# A nanobody against a cyclic nucleotide-binding domain-containing protein

The target is a cyclic nucleotide-binding domain-containing protein from the Bacteroidota/Chlorobiota group.

Target sequence: MKNLQFDYFLNDENNVEIEFTEVVHEHCATKIYKKGTLISTAGETFHNILFVKKGLLRQYYIDEKGKESILHFAPENWLISDRASSCFHQPSMYDIEALEDTTVMVITPEIIEKISEKNPEFATFNQNLLHRHIHTLQKRITMLQAFTAEQRYLDFIKTYPDILMRVPQSMVASYLGITPETLSRVRRELVTKHKNASS

Starting nanobody, numbered sequentially along the chain: DVQLVESGGGLVQPGGSLRLSCAASGFTFSNYQMGWFRQAPGKEREFIGTINFLVDVPWYAVSEKGRFTISRDNSKNTLYLQMNSLRPEDTAVYYCARGGDDGLGFNFEYWGQGTLVTVSS

Predicted starting complex, target first:
């Protein structure tokens, strides 16, 4: 039996683990959200984990001036949660929005506990997912602090080849921590370099 | 003159494999986004996937994950579609398409004539 891969949680760098969906399917409700639906808004308590079966979610912060900053995207086989809200009973800082008609499985803390009781290997698997999540966050911090805009863009198209086709360039720029104008310039420069090297 | 010529189609049994080729001419192949589409009888043309020219990373429509592989060989001006574990539902005319050269990759404006793939026992 394949297990759910929780390393889809923020950044799925490897896509290497066995899907946990069959076990979760037996215990979890399915919900469908239409494009544009706000599944959760900042200030609300959000306890659940969402596993994306089909569609695309984003999780983002809105500052006092209304500027959006994207924390991450969740395409198919990714998880979204809010650890502060789910683990510490704090209001979430983030909105969660469906960018496409999206089908999710809703995973409650109660269901995770029940699965862990019946599947001892799940507890170990879940602990390893948390370690991988920490590693992913450290890499993202390093990227935002030390990488050039060009390096960020190249890494993005390797990691998320489908997101470029599914969202506006302004959202890609927000995720990368650069302006849309900078993103456009970097893309044009990369194309020019490629054409010169290919000639 | 821009030309895209697909080949490698044919009759194959369920569970089989085929490799489609698209020979490109009349443009600098390595500078363009390339993609594959298909059209089953009586259905609309369906996007299969595309391959980025800046990093050579393919992207696939969700329904085709794991069975199909897109690759390109810039030295031969050729785009490939490797299809494995073929099903009767994969029966269609398969089209090669040229996208943009600006890094956005969405403007599939030029198309080949297509190659027929039939999957039946």

Every structure and binding outcome here comes from computation, and none is measured.

## CDR2 and CDR3 against the target's helices

The first design makes the edit N52Y in the starting nanobody, which serves as the template until a better design replaces it. N52, in CDR2, only grazes the target's I157. In prediction, the mutant looks like a large step backward. It cannot be placed reliably on the target, possibly because the ring needs more room than this site offers.

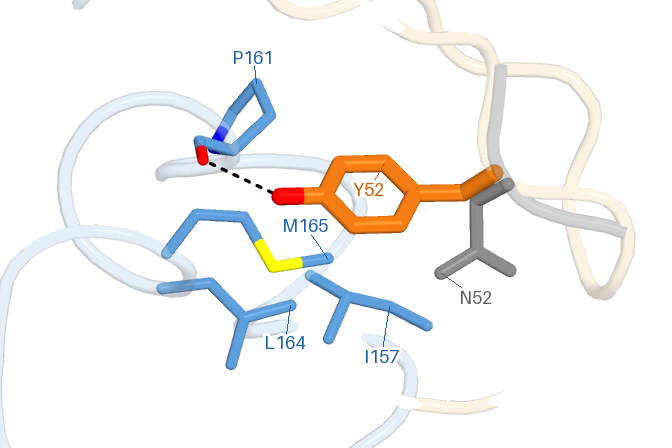
N52Y beside target residues I157, P161, L164 and M165, with the old side chain gray, the new one orange and the target's residues blue. Dashes in these pictures mark polar contacts in a single prediction; some don't hold up in repeat predictions, and the text doesn't count them.

G103P replaces a CDR3 glycine that brushes the target's Y153, R187 and V191. The predicted effect on binding is favorable. Proline rests against Y153 and V191, and the binder's L104 gains contact with the target's L164. The ring probably supplies nonpolar surface while steadying the loop. G103P joins the template.

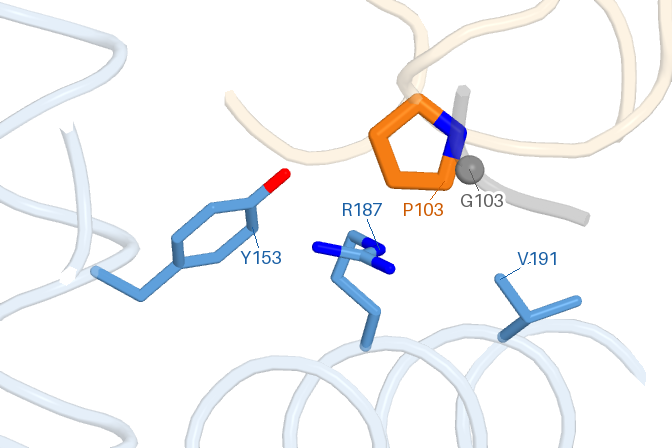
G103P beside target residues Y153, R187 and V191.

P58T changes a CDR2 proline in faint contact with the target's P161. Incorporating it is expected to reduce affinity. Threonine touches P161 just as faintly, so the contacts do not explain the loss.

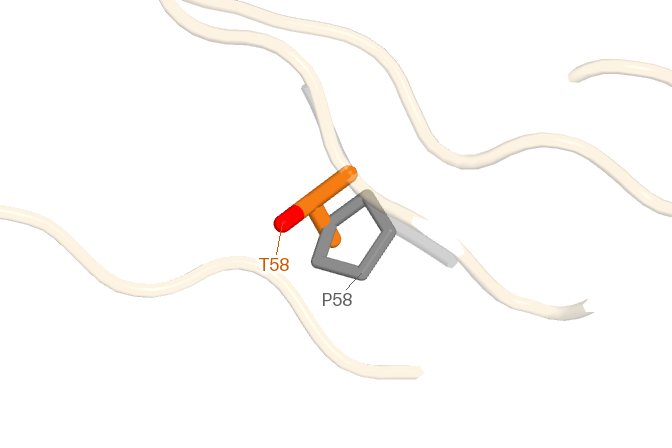
P58T, with no target residue close enough to be drawn.

L54Q replaces a CDR2 leucine lying against the target's L190 and H194. This design is predicted to underperform the template by a wide margin. No dependable bound arrangement emerges. A polar amide is probably a poor substitute for leucine against the hydrocarbon of L190.

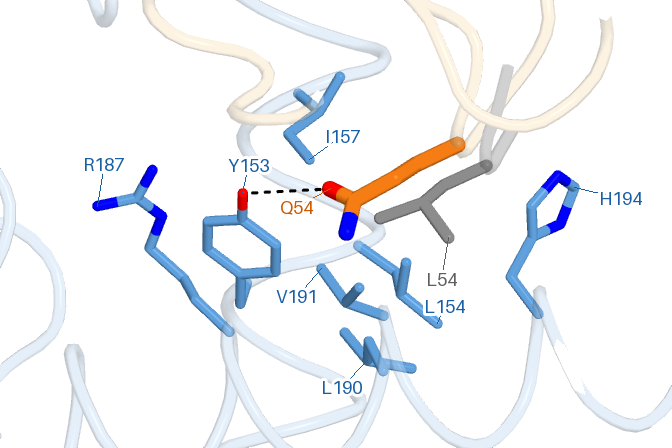
L54Q among target residues including I157, L190, V191 and H194.

E109D shortens a CDR3 side chain that has no lasting contact with the target. As modelled, the mutant looks like a major setback. Its position on the target is uncertain, and the contacts offer no explanation.

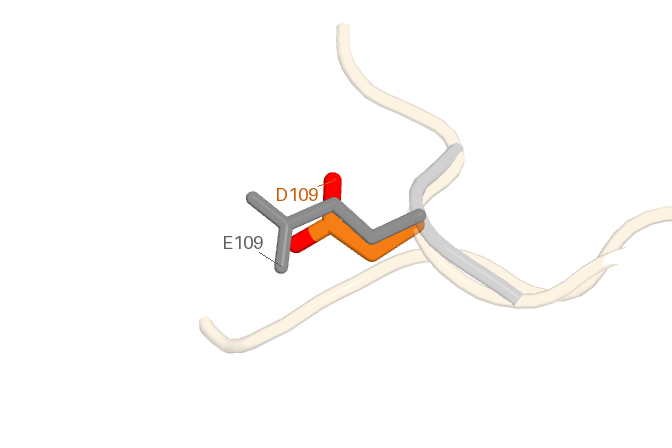
E109D laid onto the template's pose, with no target residue close enough to be drawn.

## Around the target's V191, H194 and K195

N31F replaces a CDR1 asparagine that leans on the target's K195 and hydrogen-bonds to its S198. The computed effect is unfavorable. Phenylalanine covers the target's H194, K195 and S198 but gives up the hydrogen bond. Elsewhere, the binder's F47 and L104 gain contact with the target's M165 and V191, respectively, and its D102 forms a salt bridge to the target's R187. However, the binder's S30 loses its hydrogen bond to S198, its D101 the salt bridge to K195, and its P103 the contact with the target's Y153. These losses seem to outweigh the gains.

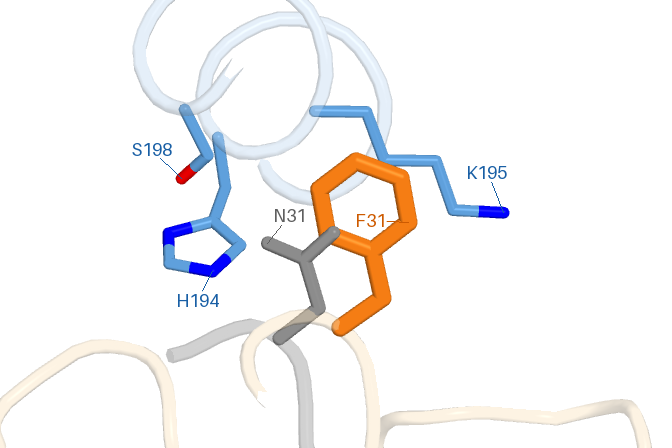
N31F beside target residues H194, K195 and S198.

S30Y changes a CDR1 serine with a backbone hydrogen bond to the target's H194 and a hydrogen bond to its S198. Incorporating it is predicted to leave affinity about the same. Tyrosine keeps the backbone bond, exchanges the bond to S198 for one to H194, and lies against both residues. The trade appears even, and the template keeps serine.

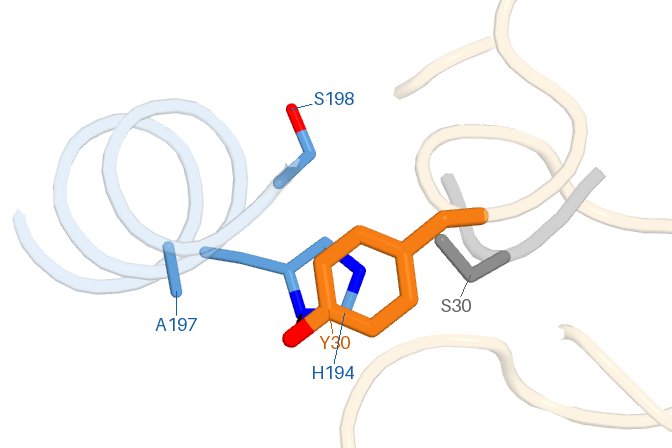
S30Y beside target residues H194, A197 and S198.

F53I replaces a CDR2 ring resting on the target's H194. Set against the template, this design is predicted to fall short. Isoleucine still meets H194, and the binder's L104 reaches the target's V191. However, the binder's V57 and P103 lose the target's K158 and Y153, respectively, and the salt bridge from its D101 disappears. The flat ring may position the loops better than a branched side chain does.

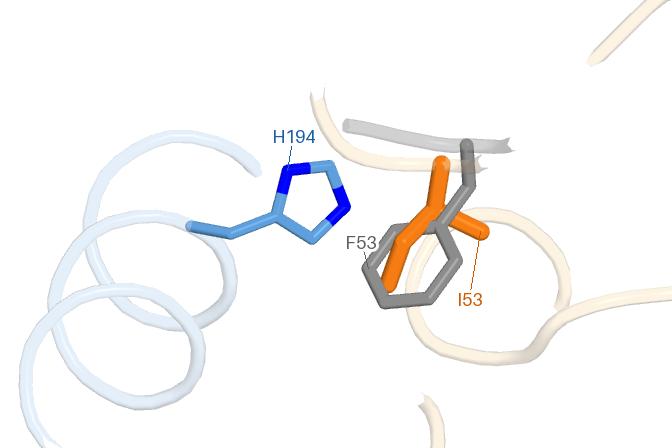
F53I beside target residue H194.

P103S changes the CDR3 proline seated against the target's Y153 and V191. The modelled mutant looks like a long step backward. It has no trustworthy placement on the target. Serine, like the original glycine, lacks proline's rigid nonpolar ring, and its hydroxyl may also suit this patch poorly.

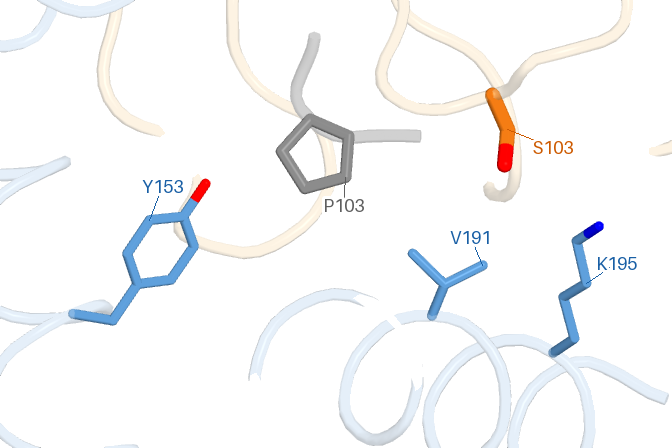
P103S laid onto the template's pose, beside target residues Y153, V191 and K195.

N31G removes the CDR1 side chain that touches the target's K195 and hydrogen-bonds to its S198. The predicted effect is strongly unfavorable. No convincing complex results. Glycine may loosen the loop, and together with N31F the result suggests that asparagine's amide matters here.

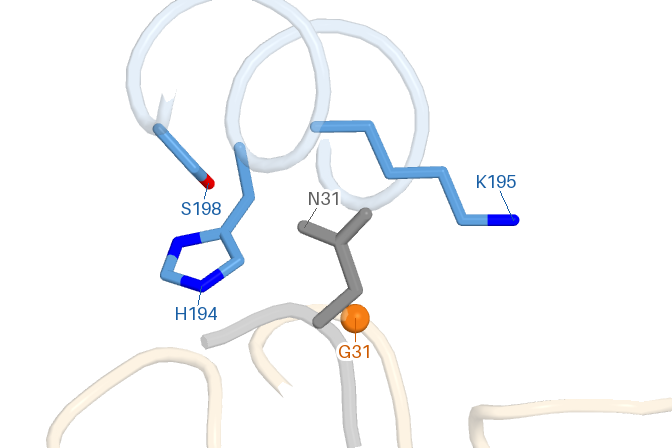
N31G beside target residues H194, K195 and S198.

## The base of CDR2

T50F replaces a binder threonine that makes no consistent contact with the target. Incorporating it is predicted to boost affinity greatly. Phenylalanine reaches the target's M165, and the binder's P103 now also presses against the target's R187. Aromatic rings pair well with methionine's polarizable sulfur, and this one probably spans a gap that threonine cannot. T50F joins G103P in the template.

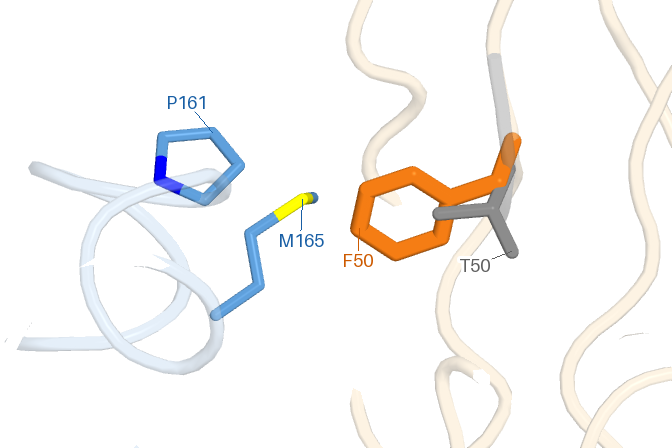
T50F beside target residues P161 and M165.

## Facing the target's K195, K158 and M165

D101S replaces a CDR3 aspartate that lies against the target's K195 and forms a salt bridge with it. This design is predicted to roughly match the template. Serine only skims the target's V191 and K195. The bridge therefore seems to add little, perhaps because pairing the charges costs them favorable contact with water. The template keeps aspartate.

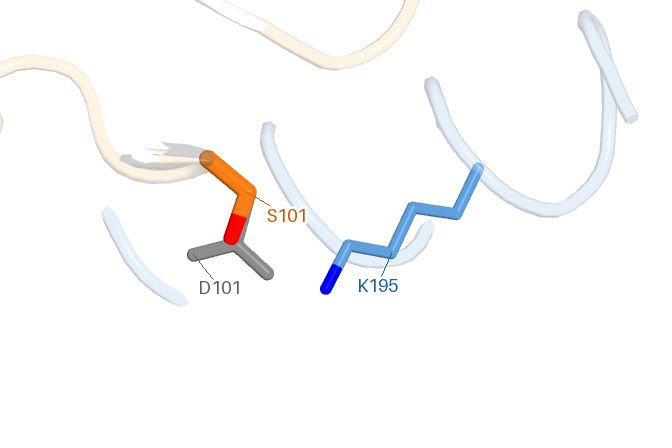
D101S beside target residue K195.

D101P puts proline in place of that same partner of the target's K195. By computation, the mutant looks like a severe setback. Proline holds no stable contact with the target. The binder's N31 gains packing and a hydrogen bond with the target's H194, and its L104 trades the target's L164 for V191. The binder's P103 loses the target's Y153 and R187. Since serine is tolerated, a distorted backbone is a likelier cause than the missing charge.

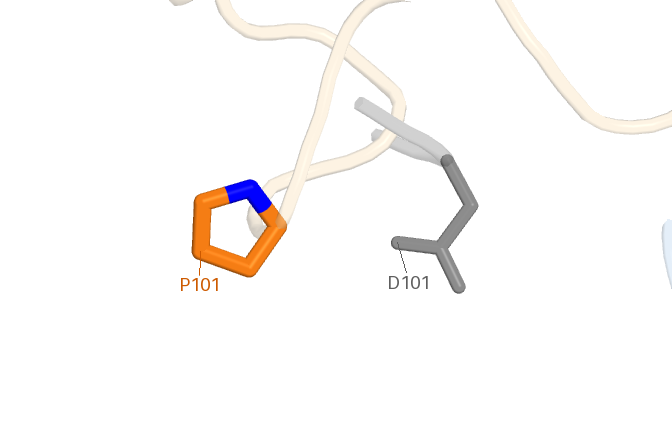
D101P, with the template laid onto the new pose and no target residue close enough to be drawn.

V55E changes a CDR2 valine nestled against the target's L154, I157 and K158. The modelled effect on binding is unfavorable. Glutamate keeps those neighbors and adds a salt bridge to K158, while I157 gains contact with the binder's L54 and loses the binder's N52. The bridge probably fails to repay the cost of placing a charge beside nonpolar residues.

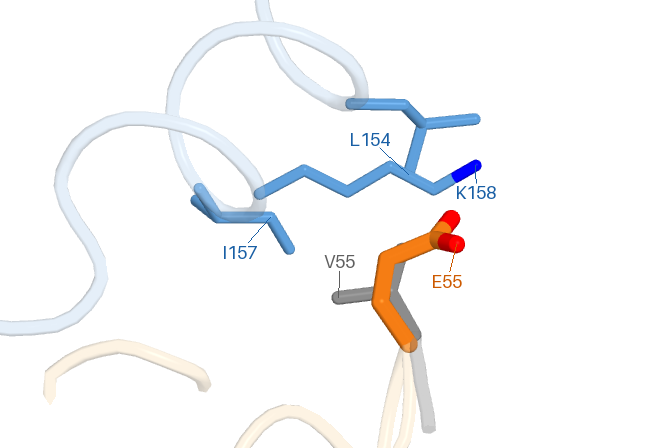
V55E beside target residues L154, I157 and K158.

D101E lengthens the CDR3 acid paired with the target's K195. Incorporating it is expected to weaken binding. Glutamate retains the charge but makes no persistent contact with the target. Because serine also gives up the bridge, without apparent penalty, the extra length may be the difficulty.

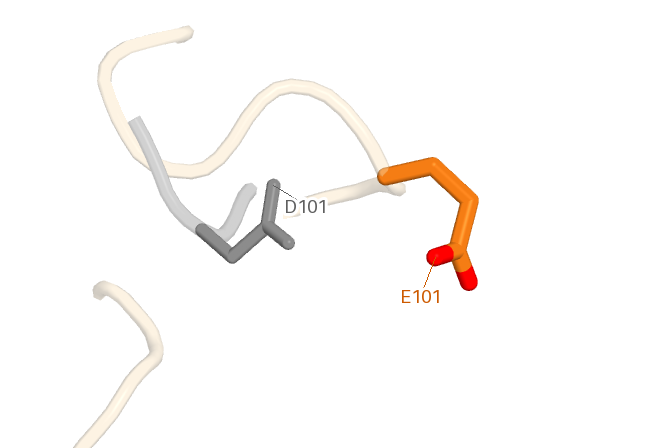
D101E, with the template laid onto the new pose and no target residue close enough to be drawn.

F106P replaces a CDR3 ring lying across the target's L164 and M165. This design is predicted to fall far below the template. Proline keeps only M165, and the binder's N52 loses the target's I157. Proline probably covers too little of this nonpolar patch and may also bend the loop.

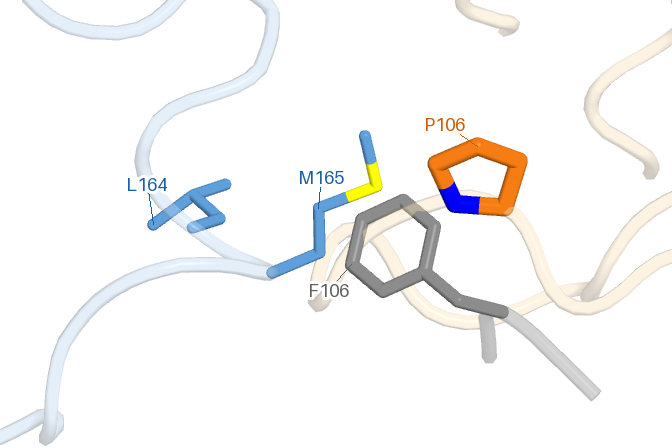
F106P beside target residues L164 and M165.

## The whole interface

The best design carries T50F/G103P. It is predicted to bind far better than the starting nanobody, although confidence in its modelled interface is only moderate.

Final sequence: DVQLVESGGGLVQPGGSLRLSCAASGFTFSNYQMGWFRQAPGKEREFIGFINFLVDVPWYAVSEKGRFTISRDNSKNTLYLQMNSLRPEDTAVYYCARGGDDPLGFNFEYWGQGTLVTVSS

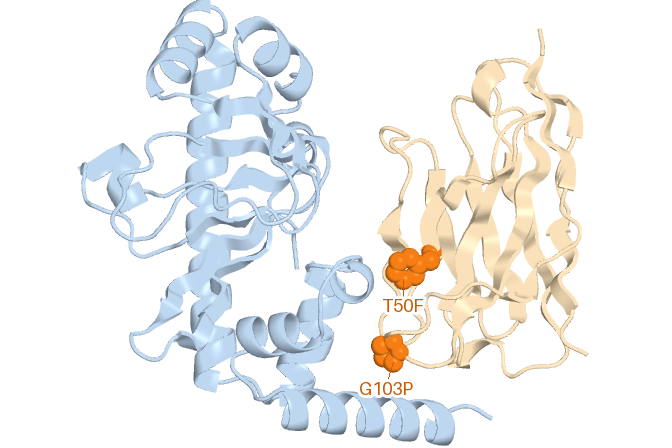
The final complex, with the target pale blue, the binder pale orange and the side chains of T50F/G103P as orange spheres.

The predictions favor nonpolar coverage of the target's nonpolar patches. That means aromatic rings at binder positions 50 and 106 against the target's M165, and proline at 103 against its Y153 and V191. In CDR2, they also favor F53 on the target's H194, L54 on its L190, and V55 on its L154 and I157.

Near the target's K195 and S198, they favor asparagine at binder position 31 and a short polar side chain at 101, while position 30 accepts serine or tyrosine. They disfavor tyrosine's bulk at 52, polar replacements at 54, 55 and 103, and proline at 101 or 106. They also favor keeping the binder's P58 and E109, even though these make little or no contact with the target.